# Minibinder design against an Actinophytocola anti-sigma factor antagonist

The target is an anti-sigma factor antagonist from Actinophytocola, or possibly one domain of it.

Target sequence: MSSGELLTVRKDLRDEALVVHVAGEVDLATTLSLGEELAGVEHTVSPPARIVVDTTDVTFLASAGLSLLMDLHQRCAGAGVELRVVAGNRVVRRTLDLSGLTPILNVVDDMDAALAPA

Starting minibinder, 92 residues: NKLTEEEKRKLFKKAVEEADEFQKELRELIKENPDLSEEEKEEYLEILQAFFAVFFAVLFKAVGLVDEEEIEKILEEVMKQIYKDVKELLNQ

Co-folded model of the target and the binder:
């Protein structure tokens, strides 16, 4: 991609969670940047605070993005930190369902569910 | 014949990279086709994404069950067939 950003990431630290808002296309080219943004986030909160990845504005989710979410899940589990993934649009939700990751990841429909108590 | 955990990760990552590069090529073919309406482009891109999501699921389960050569062969055959099918759909 020779112009403009195709992926944006915004982090919002709250009392109950670090919320990572992801927008745009998650593919092989943008996964490095997203991986850098997600590096170490499991150490930025203490339970019961959690990590929330908000994919509501993600327009495309390639296999590299699925792999990245699996890696994040494993890191969070190893740190004893809960991860929730907001799949607020049909494209992401369908991709997660078909890839078999929905029962592995804690997928929720919206931010209210993501921030709700366990 | 058993792969180490590191060899499994390497094979899986390589397959993911190849699949994503190939999906990018197919997406460009669909997006640049002047004979498709915007609705048709959106539909075909969604179908393509579903194909690769299912491929990810199959690969994730299979990587520990087959030899590295066999995985690469399966990947090549699946990608050739997808490419052929997409070209036929688009080129008439």
């Amino acid at each position: 991609m020779s112009s403009g950003e195709l992926l944006t990431v915004r982090k919002d630290l709250r009392d109950e969670a670090l919320v990572v808002h992801v927008a745009g296309e998650v593919d092989l080219a943008t996964t490095l940047s997203l991986g850098e943004e997600l590096a170490g986030v499991e150490h930025t909160v203490s339970p019961p605070a959690r990590i929330v990845v908000d994919t509501t504005d993600v327009t495309f989710l390639a296999s590299a993005g699925l792999s990245l979410l699996m890696d994040l899940h494993q890191r969070c589990a190893g740190a004893g930190v809960e991860l929730r993934v907001v799949a607020g649009n049909r494209v992401v939700r369908r991709t997660l369902d078909l890839s078999g990751l929905t029962p592995i990841l804690n997928v929720v429909d919206d931010m209210d569910a993501a921030l709700a108590p366990a | 014949n058993k792969l180490t955990e590191e060899e499994k990760r390497k094979l899986f990552k390589k397959a993911v990279e190849e699949a994503d590069e190939f999906q990018k090529e197919l997406r460009e073919l669909i997006k640049e086709n002047p004979d498709l309406s915007e609705e048709e482009k959106e539909e075909y891109l969604e179908i393509l994404q579903a194909f690769f999501a299912v491929f990810f699921a199959v690969l994730f389960k299979a990587v520990g069950l087959v030899d590295e050569e066999e995985i690469e062969k399966i990947l090549e055959e699946v990608m050739k067939q997808i490419y052929k099918d997409v070209k036929e759909l688009l080129n008439q």

The target's site combines loop residues (E25, D27–A29, T59–A62) with helical ones, including S63–S67, M70, D71, R90, V91, T95, L98 and S99. The binder meets it with helices 1 and 2. All structures and effects on binding here come from computation, not from laboratory tests. Mutations always refer to the binder.

Mutant 1. Q23E+E46N alters Q23 in helix 1, which lies against target F60, and E46 in helix 2, which forms a salt bridge with target R90. Predicted association is strongly disfavored relative to the running best, the starting design. The mutant cannot be placed reliably on the target. Losing the bridge or adding a charge beside an aromatic ring could be responsible.

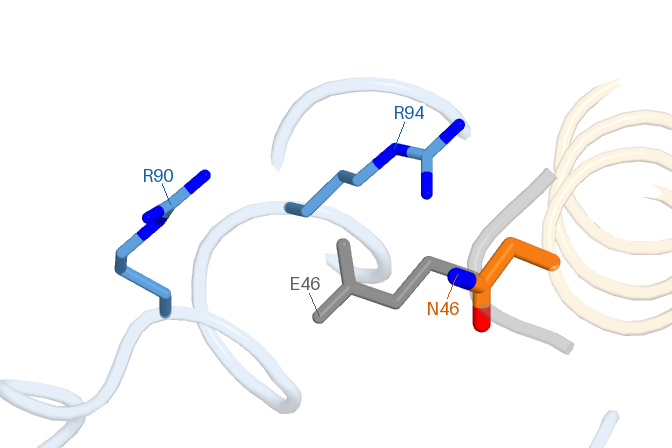
E46N near target R90 and R94, with the old side chain gray, the new one orange and target residues blue. Here and below, any dashes link polar atoms that lie close in one sampled model; a bond that most other predictions lack is treated as absent in the text.

Mutant 2. D20M+F60Y changes D20 in helix 1, which hydrogen-bonds to the backbone of target S63 and A64, and binder F60 in helix 2, which touches target M70. Our model suggests that the pair greatly hinders recognition. No dependable pose emerges. Methionine cannot replace aspartate's hydrogen bonds, a plausible cause, though the tyrosine may contribute.

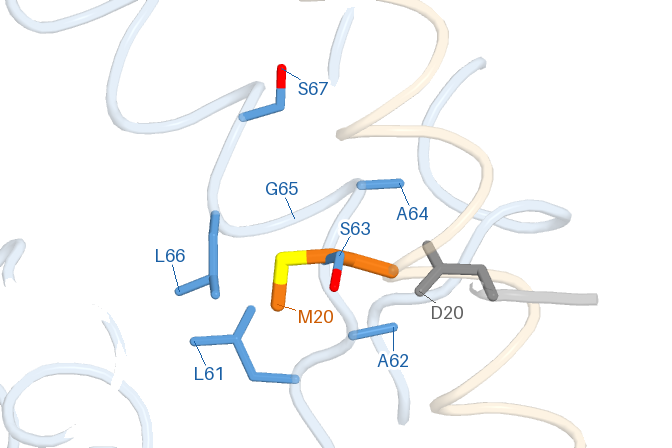
D20M laid onto the earlier design's pose, beside target L61–S67.

Mutant 3. K24M+K31R replaces two helix 1 lysines: K24 has no lasting target contact, and K31 only grazes target E25. The predicted binding call is much improved, and this becomes the running best. M24 rests on target D27 and L28, R31 forms a salt bridge with target E25, and binder D20 gains a hydrogen bond to the target's L28 backbone. Added nonpolar contact and charge pairing probably suit this loop, but their shares cannot be separated.

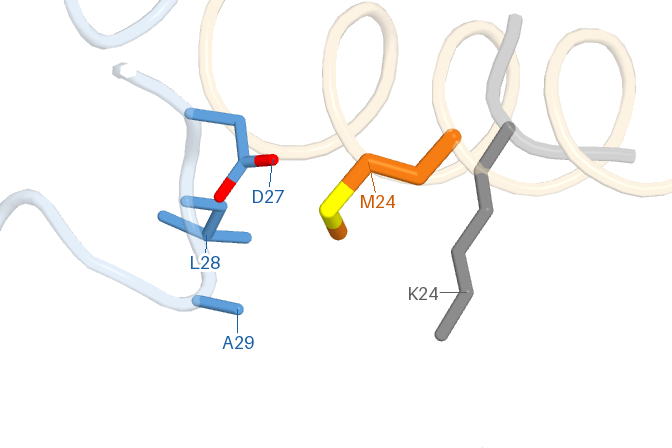
K24M with target D27, L28 and A29.

Mutant 4. R27I removes a helix 1 arginine that pairs with target E25 and D27 and leans on target F60. Following this mutation, the binder is predicted to bind far more weakly. Isoleucine keeps the ring contact but loses both salt bridges, and binder D20 loses its bond to target L28. Nonpolar contact alone seems insufficient beside these two acids.

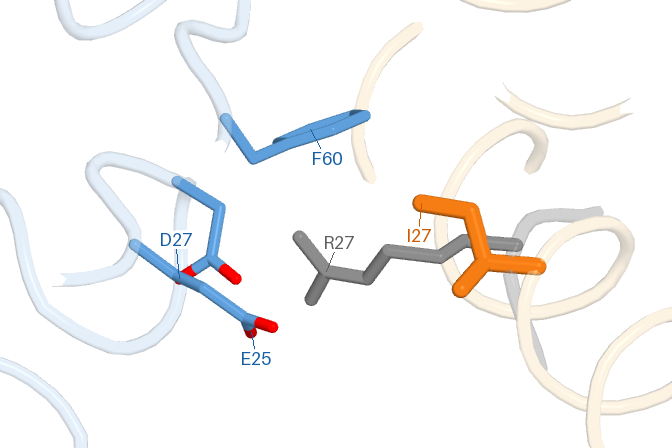
R27I with target E25, D27 and F60.

Mutant 5. D20E+Q49L changes D20, hydrogen-bonded to the backbone of target L28, S63 and A64, and Q49 in helix 2, which touches target F60 and bonds to the target's L61 backbone. The computed affinity trails that of the running best by a wide margin. The binding position becomes uncertain. Glutamate may be too long for aspartate's bonding geometry, although the leucine could also be at fault.

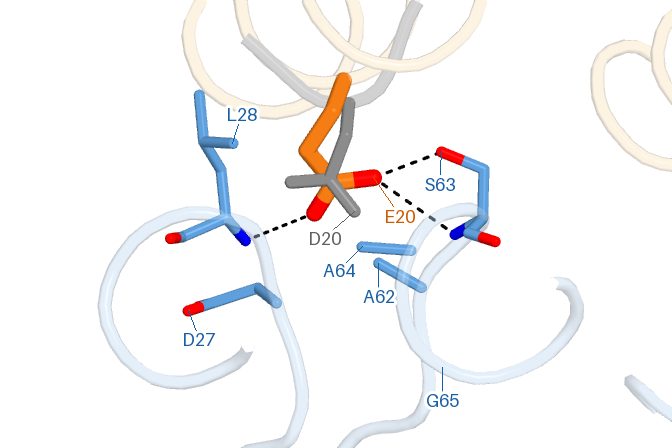
D20E with target D27, L28 and A62–G65.

Mutant 6. Consider Q23M, at a glutamine that now contacts target F60 and A62 and hydrogen-bonds to target S63. It makes little difference to predicted binding and is not kept. Methionine retains only the F60 contact, while binder M24 reaches target A29 and the backbone of binder F52 bonds to target S63. These gains may offset the lost bonds.

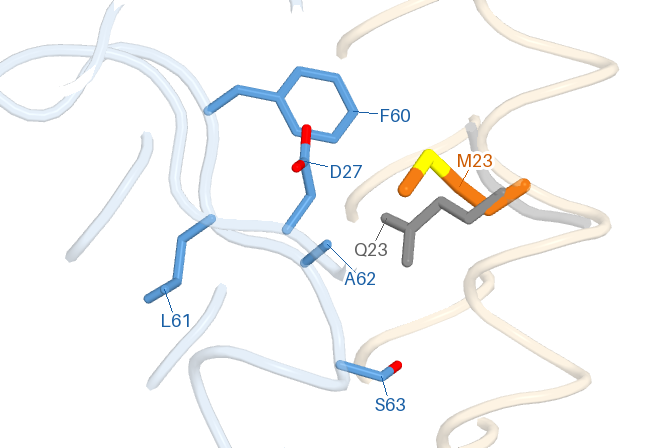
Q23M with target D27 and F60–S63.

Mutant 7. D85E lengthens an acid in helix 3 that has no persistent target contact. Predicted association is on par with the running best, which stays unchanged. Glutamate also stays clear of the target, so a conservative change here probably goes unnoticed.

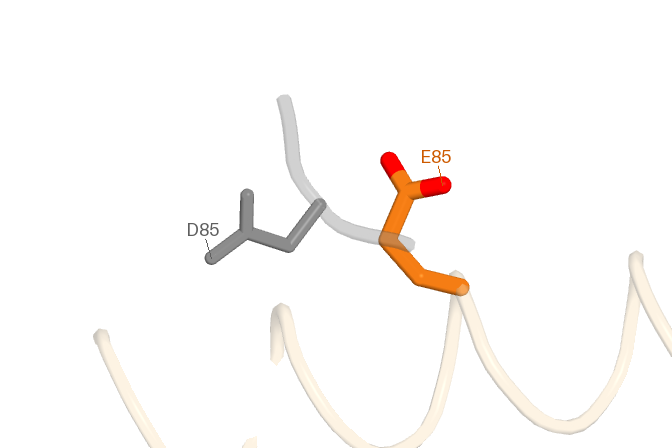
D85E, with the old binder laid onto the new pose and no target residue close enough to draw.

Mutant 8. Q49M+F60R replaces Q49, which meets target F60 and the L61 backbone, and binder F60, which lies on target M70. Our model suggests that the pair enhances recognition, and it is carried forward. M49 gives up the hydrogen bond but spans target F60 and V91, while R60 still touches target M70. A flexible nonpolar chain may suit the space between F60 and V91, though neither mutation is tested alone.

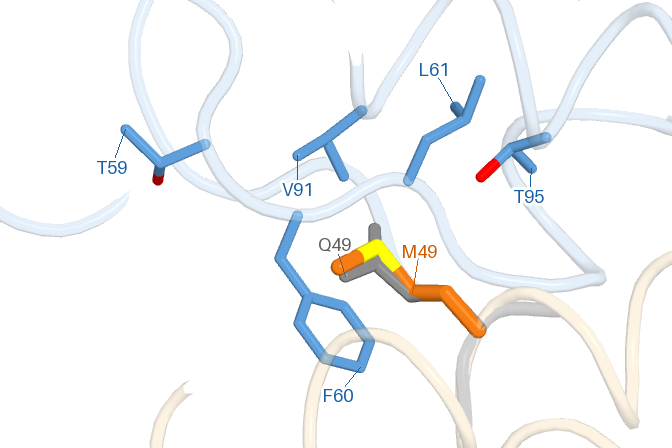
Q49M with target T59–L61, V91 and T95.

Mutant 9. K13S+M49E changes K13 in helix 1, salt-bridged to target D71, and M49, which spans target F60 and V91. The predicted binding call is much weakened relative to the running best. S13 loses the bridge, and E49 keeps F60 but loses V91. Both the missing charge pair and an acid in nonpolar surroundings are likely costs.

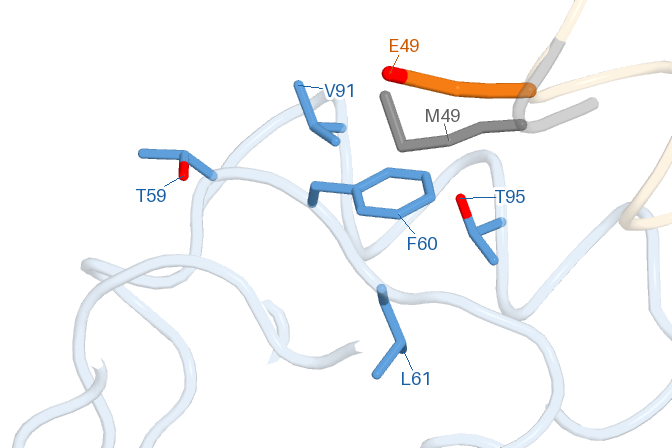
M49E with target T59–L61, V91 and T95.

Mutant 10. R27E reverses the charge of the arginine that bridges target E25 and D27 and touches target F60. The binder is then expected to bind more weakly. E27 still touches F60 but sits close to both acids, which probably repel it. The contacts do not explain why this costs less than isoleucine did.

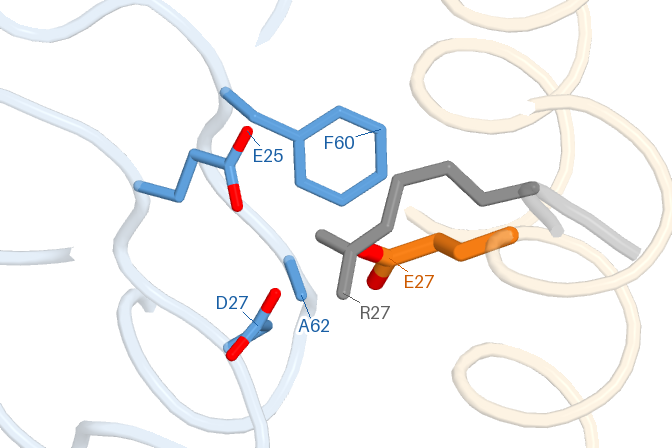
R27E with target E25, D27, F60 and A62.

Mutant 11. R31W+A53F alters R31, paired with target E25, and A53 in helix 2, nestled against target T95, L98 and S99. The modelled affinity falls far short of that of the running best. No trustworthy complex is obtained. Phenylalanine may crowd a spot that fits alanine, and tryptophan cannot form the salt bridge, so either could be to blame.

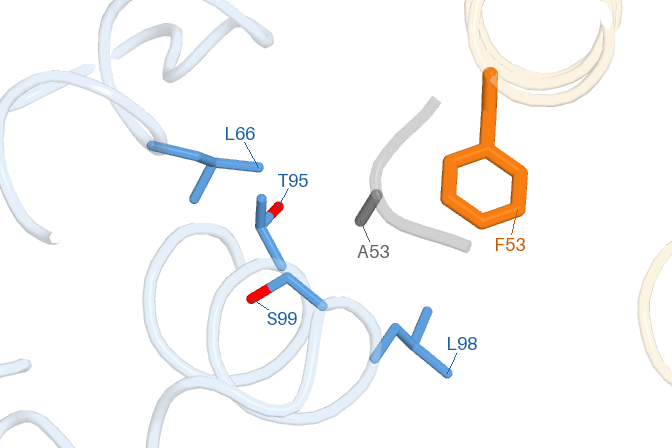
A53F laid onto the earlier design's pose, beside target L66, T95, L98 and S99.

Mutant 12. Next is A19M+F52L, in helices 1 and 2, where both original residues only brush target S63. The pair hurts predicted binding. M19 adds no real contact, while L52 reaches target F60 and A62 and binder Q23 loses contact with both. Leucine may be displacing its neighbor rather than enlarging the interface.

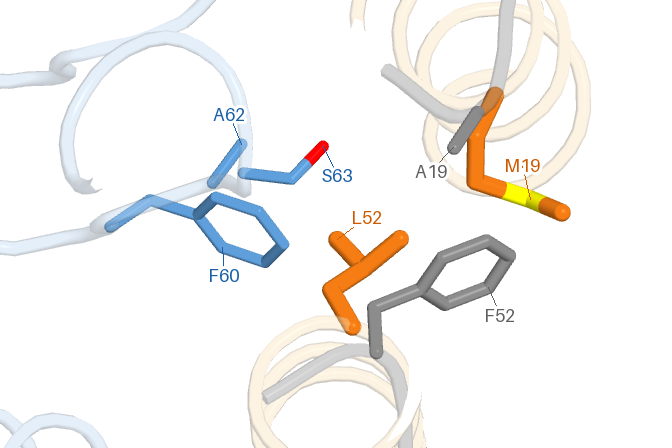
F52L and A19M with target F60, A62 and S63.

Mutant 13. F12N+E46D changes F12 in helix 1, which rests on target M70, and E46, which pairs with target R90 and touches target V91. Predicted association is disfavored relative to the running best. N12 loses M70, and D46 keeps V91 but loses the salt bridge. Both replacements are probably too short to reach the lost partners.

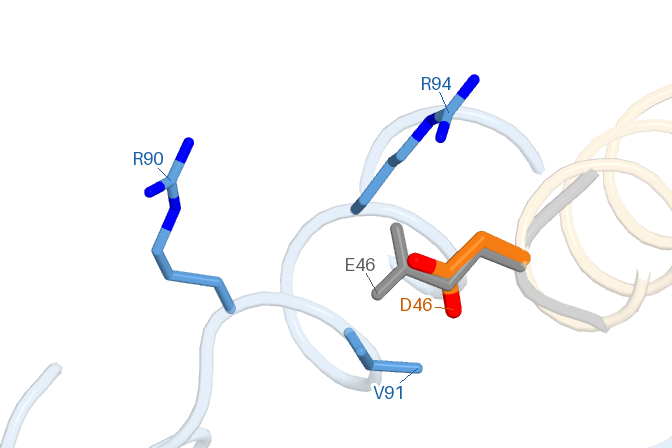
E46D with target R90, V91 and R94.

Mutant 14. Q23E+R27K alters Q23, which touches target F60 and A62 and bonds to target S63, and R27, the partner of target E25 and D27. Our model suggests that this hinders recognition. The hydrogen bonds and both salt bridges survive, but E23 leaves target F60, and binder V16 and E17 lose contacts. The extra acid near an acidic loop, or lysine's smaller charged group, may be responsible.

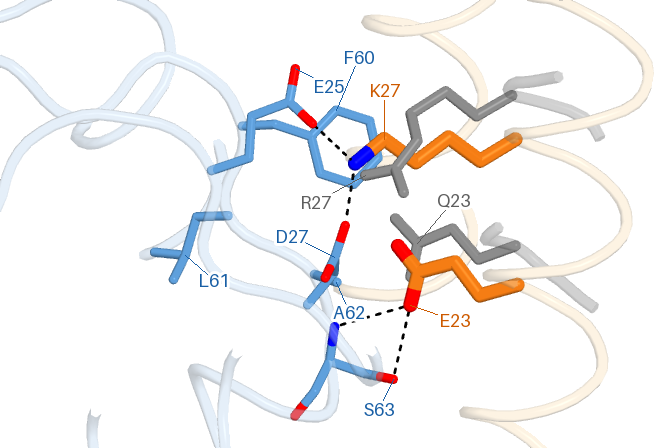
Q23E and R27K with target E25, D27 and F60–S63.

Mutant 15. R27H again replaces the arginine that engages target E25, D27 and F60. The predicted binding call is weakened relative to the running best. Histidine keeps F60 but forms neither salt bridge, probably because it is shorter and mostly uncharged.

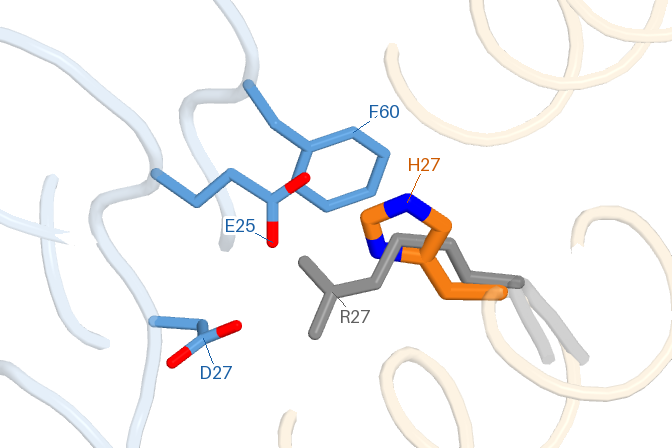
R27H with target E25, D27 and F60.

Mutant 16. F51K replaces a helix 2 phenylalanine that has no sustained target contact. Following this mutation, the binder is predicted to bind more strongly, and the change is kept. Lysine makes no lasting contact either. A close approach between the negative charges of binder D20 and target D27 disappears, but it also does so in several weaker mutants, so the contacts leave the gain unexplained.

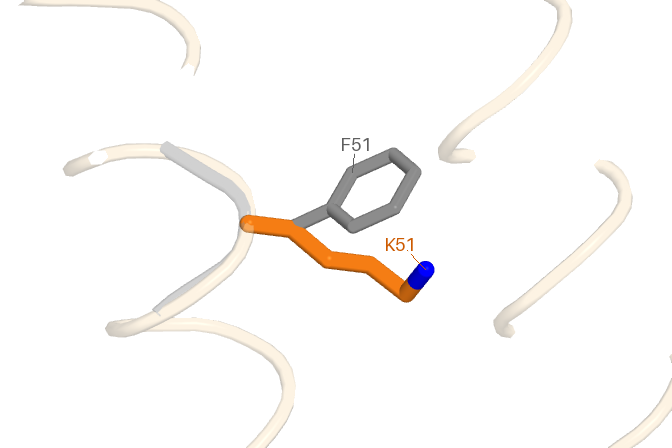
F51K, with no target residue close enough to draw.

The overall best design is mutant 16, which carries K24M+K31R+Q49M+F51K+F60R. It has a confidently modelled interface and is predicted to bind far better than the starting design.

Final sequence: NKLTEEEKRKLFKKAVEEADEFQMELRELIRENPDLSEEEKEEYLEILMAKFAVFFAVLRKAVGLVDEEEIEKILEEVMKQIYKDVKELLNQ

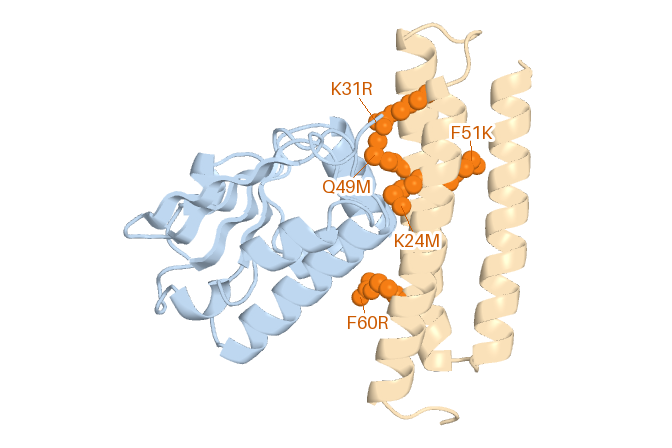
The final complex, with the target pale blue, the binder pale orange and side chains that differ from the start as orange spheres.

The predictions favor a binder that meets the target's acids with long, positive side chains. Arginine at binder position 27, facing target E25 and D27, has the clearest support. Binder R31 also pairs with target E25, K13 with target D71, and E46 with target R90. Binder D20 supplies a short carboxylate for the target's L28, S63 and A64 backbone, while position 23 accepts glutamine or methionine.

The favored nonpolar contacts place binder M24 on target L28, M49 on target F60 and V91, and a small A53 against target T95, L98 and S99. Binder F56 and R60 cover target M70 and L101, and lysine is favored over phenylalanine at binder position 51.

The predictions argue against neutral or acidic residues at binder position 27. On evidence from paired mutations only, they also discourage replacing D20, shortening F12, K13 or E46, putting acids at 23 or 49, and adding aromatic bulk at 31 or 53.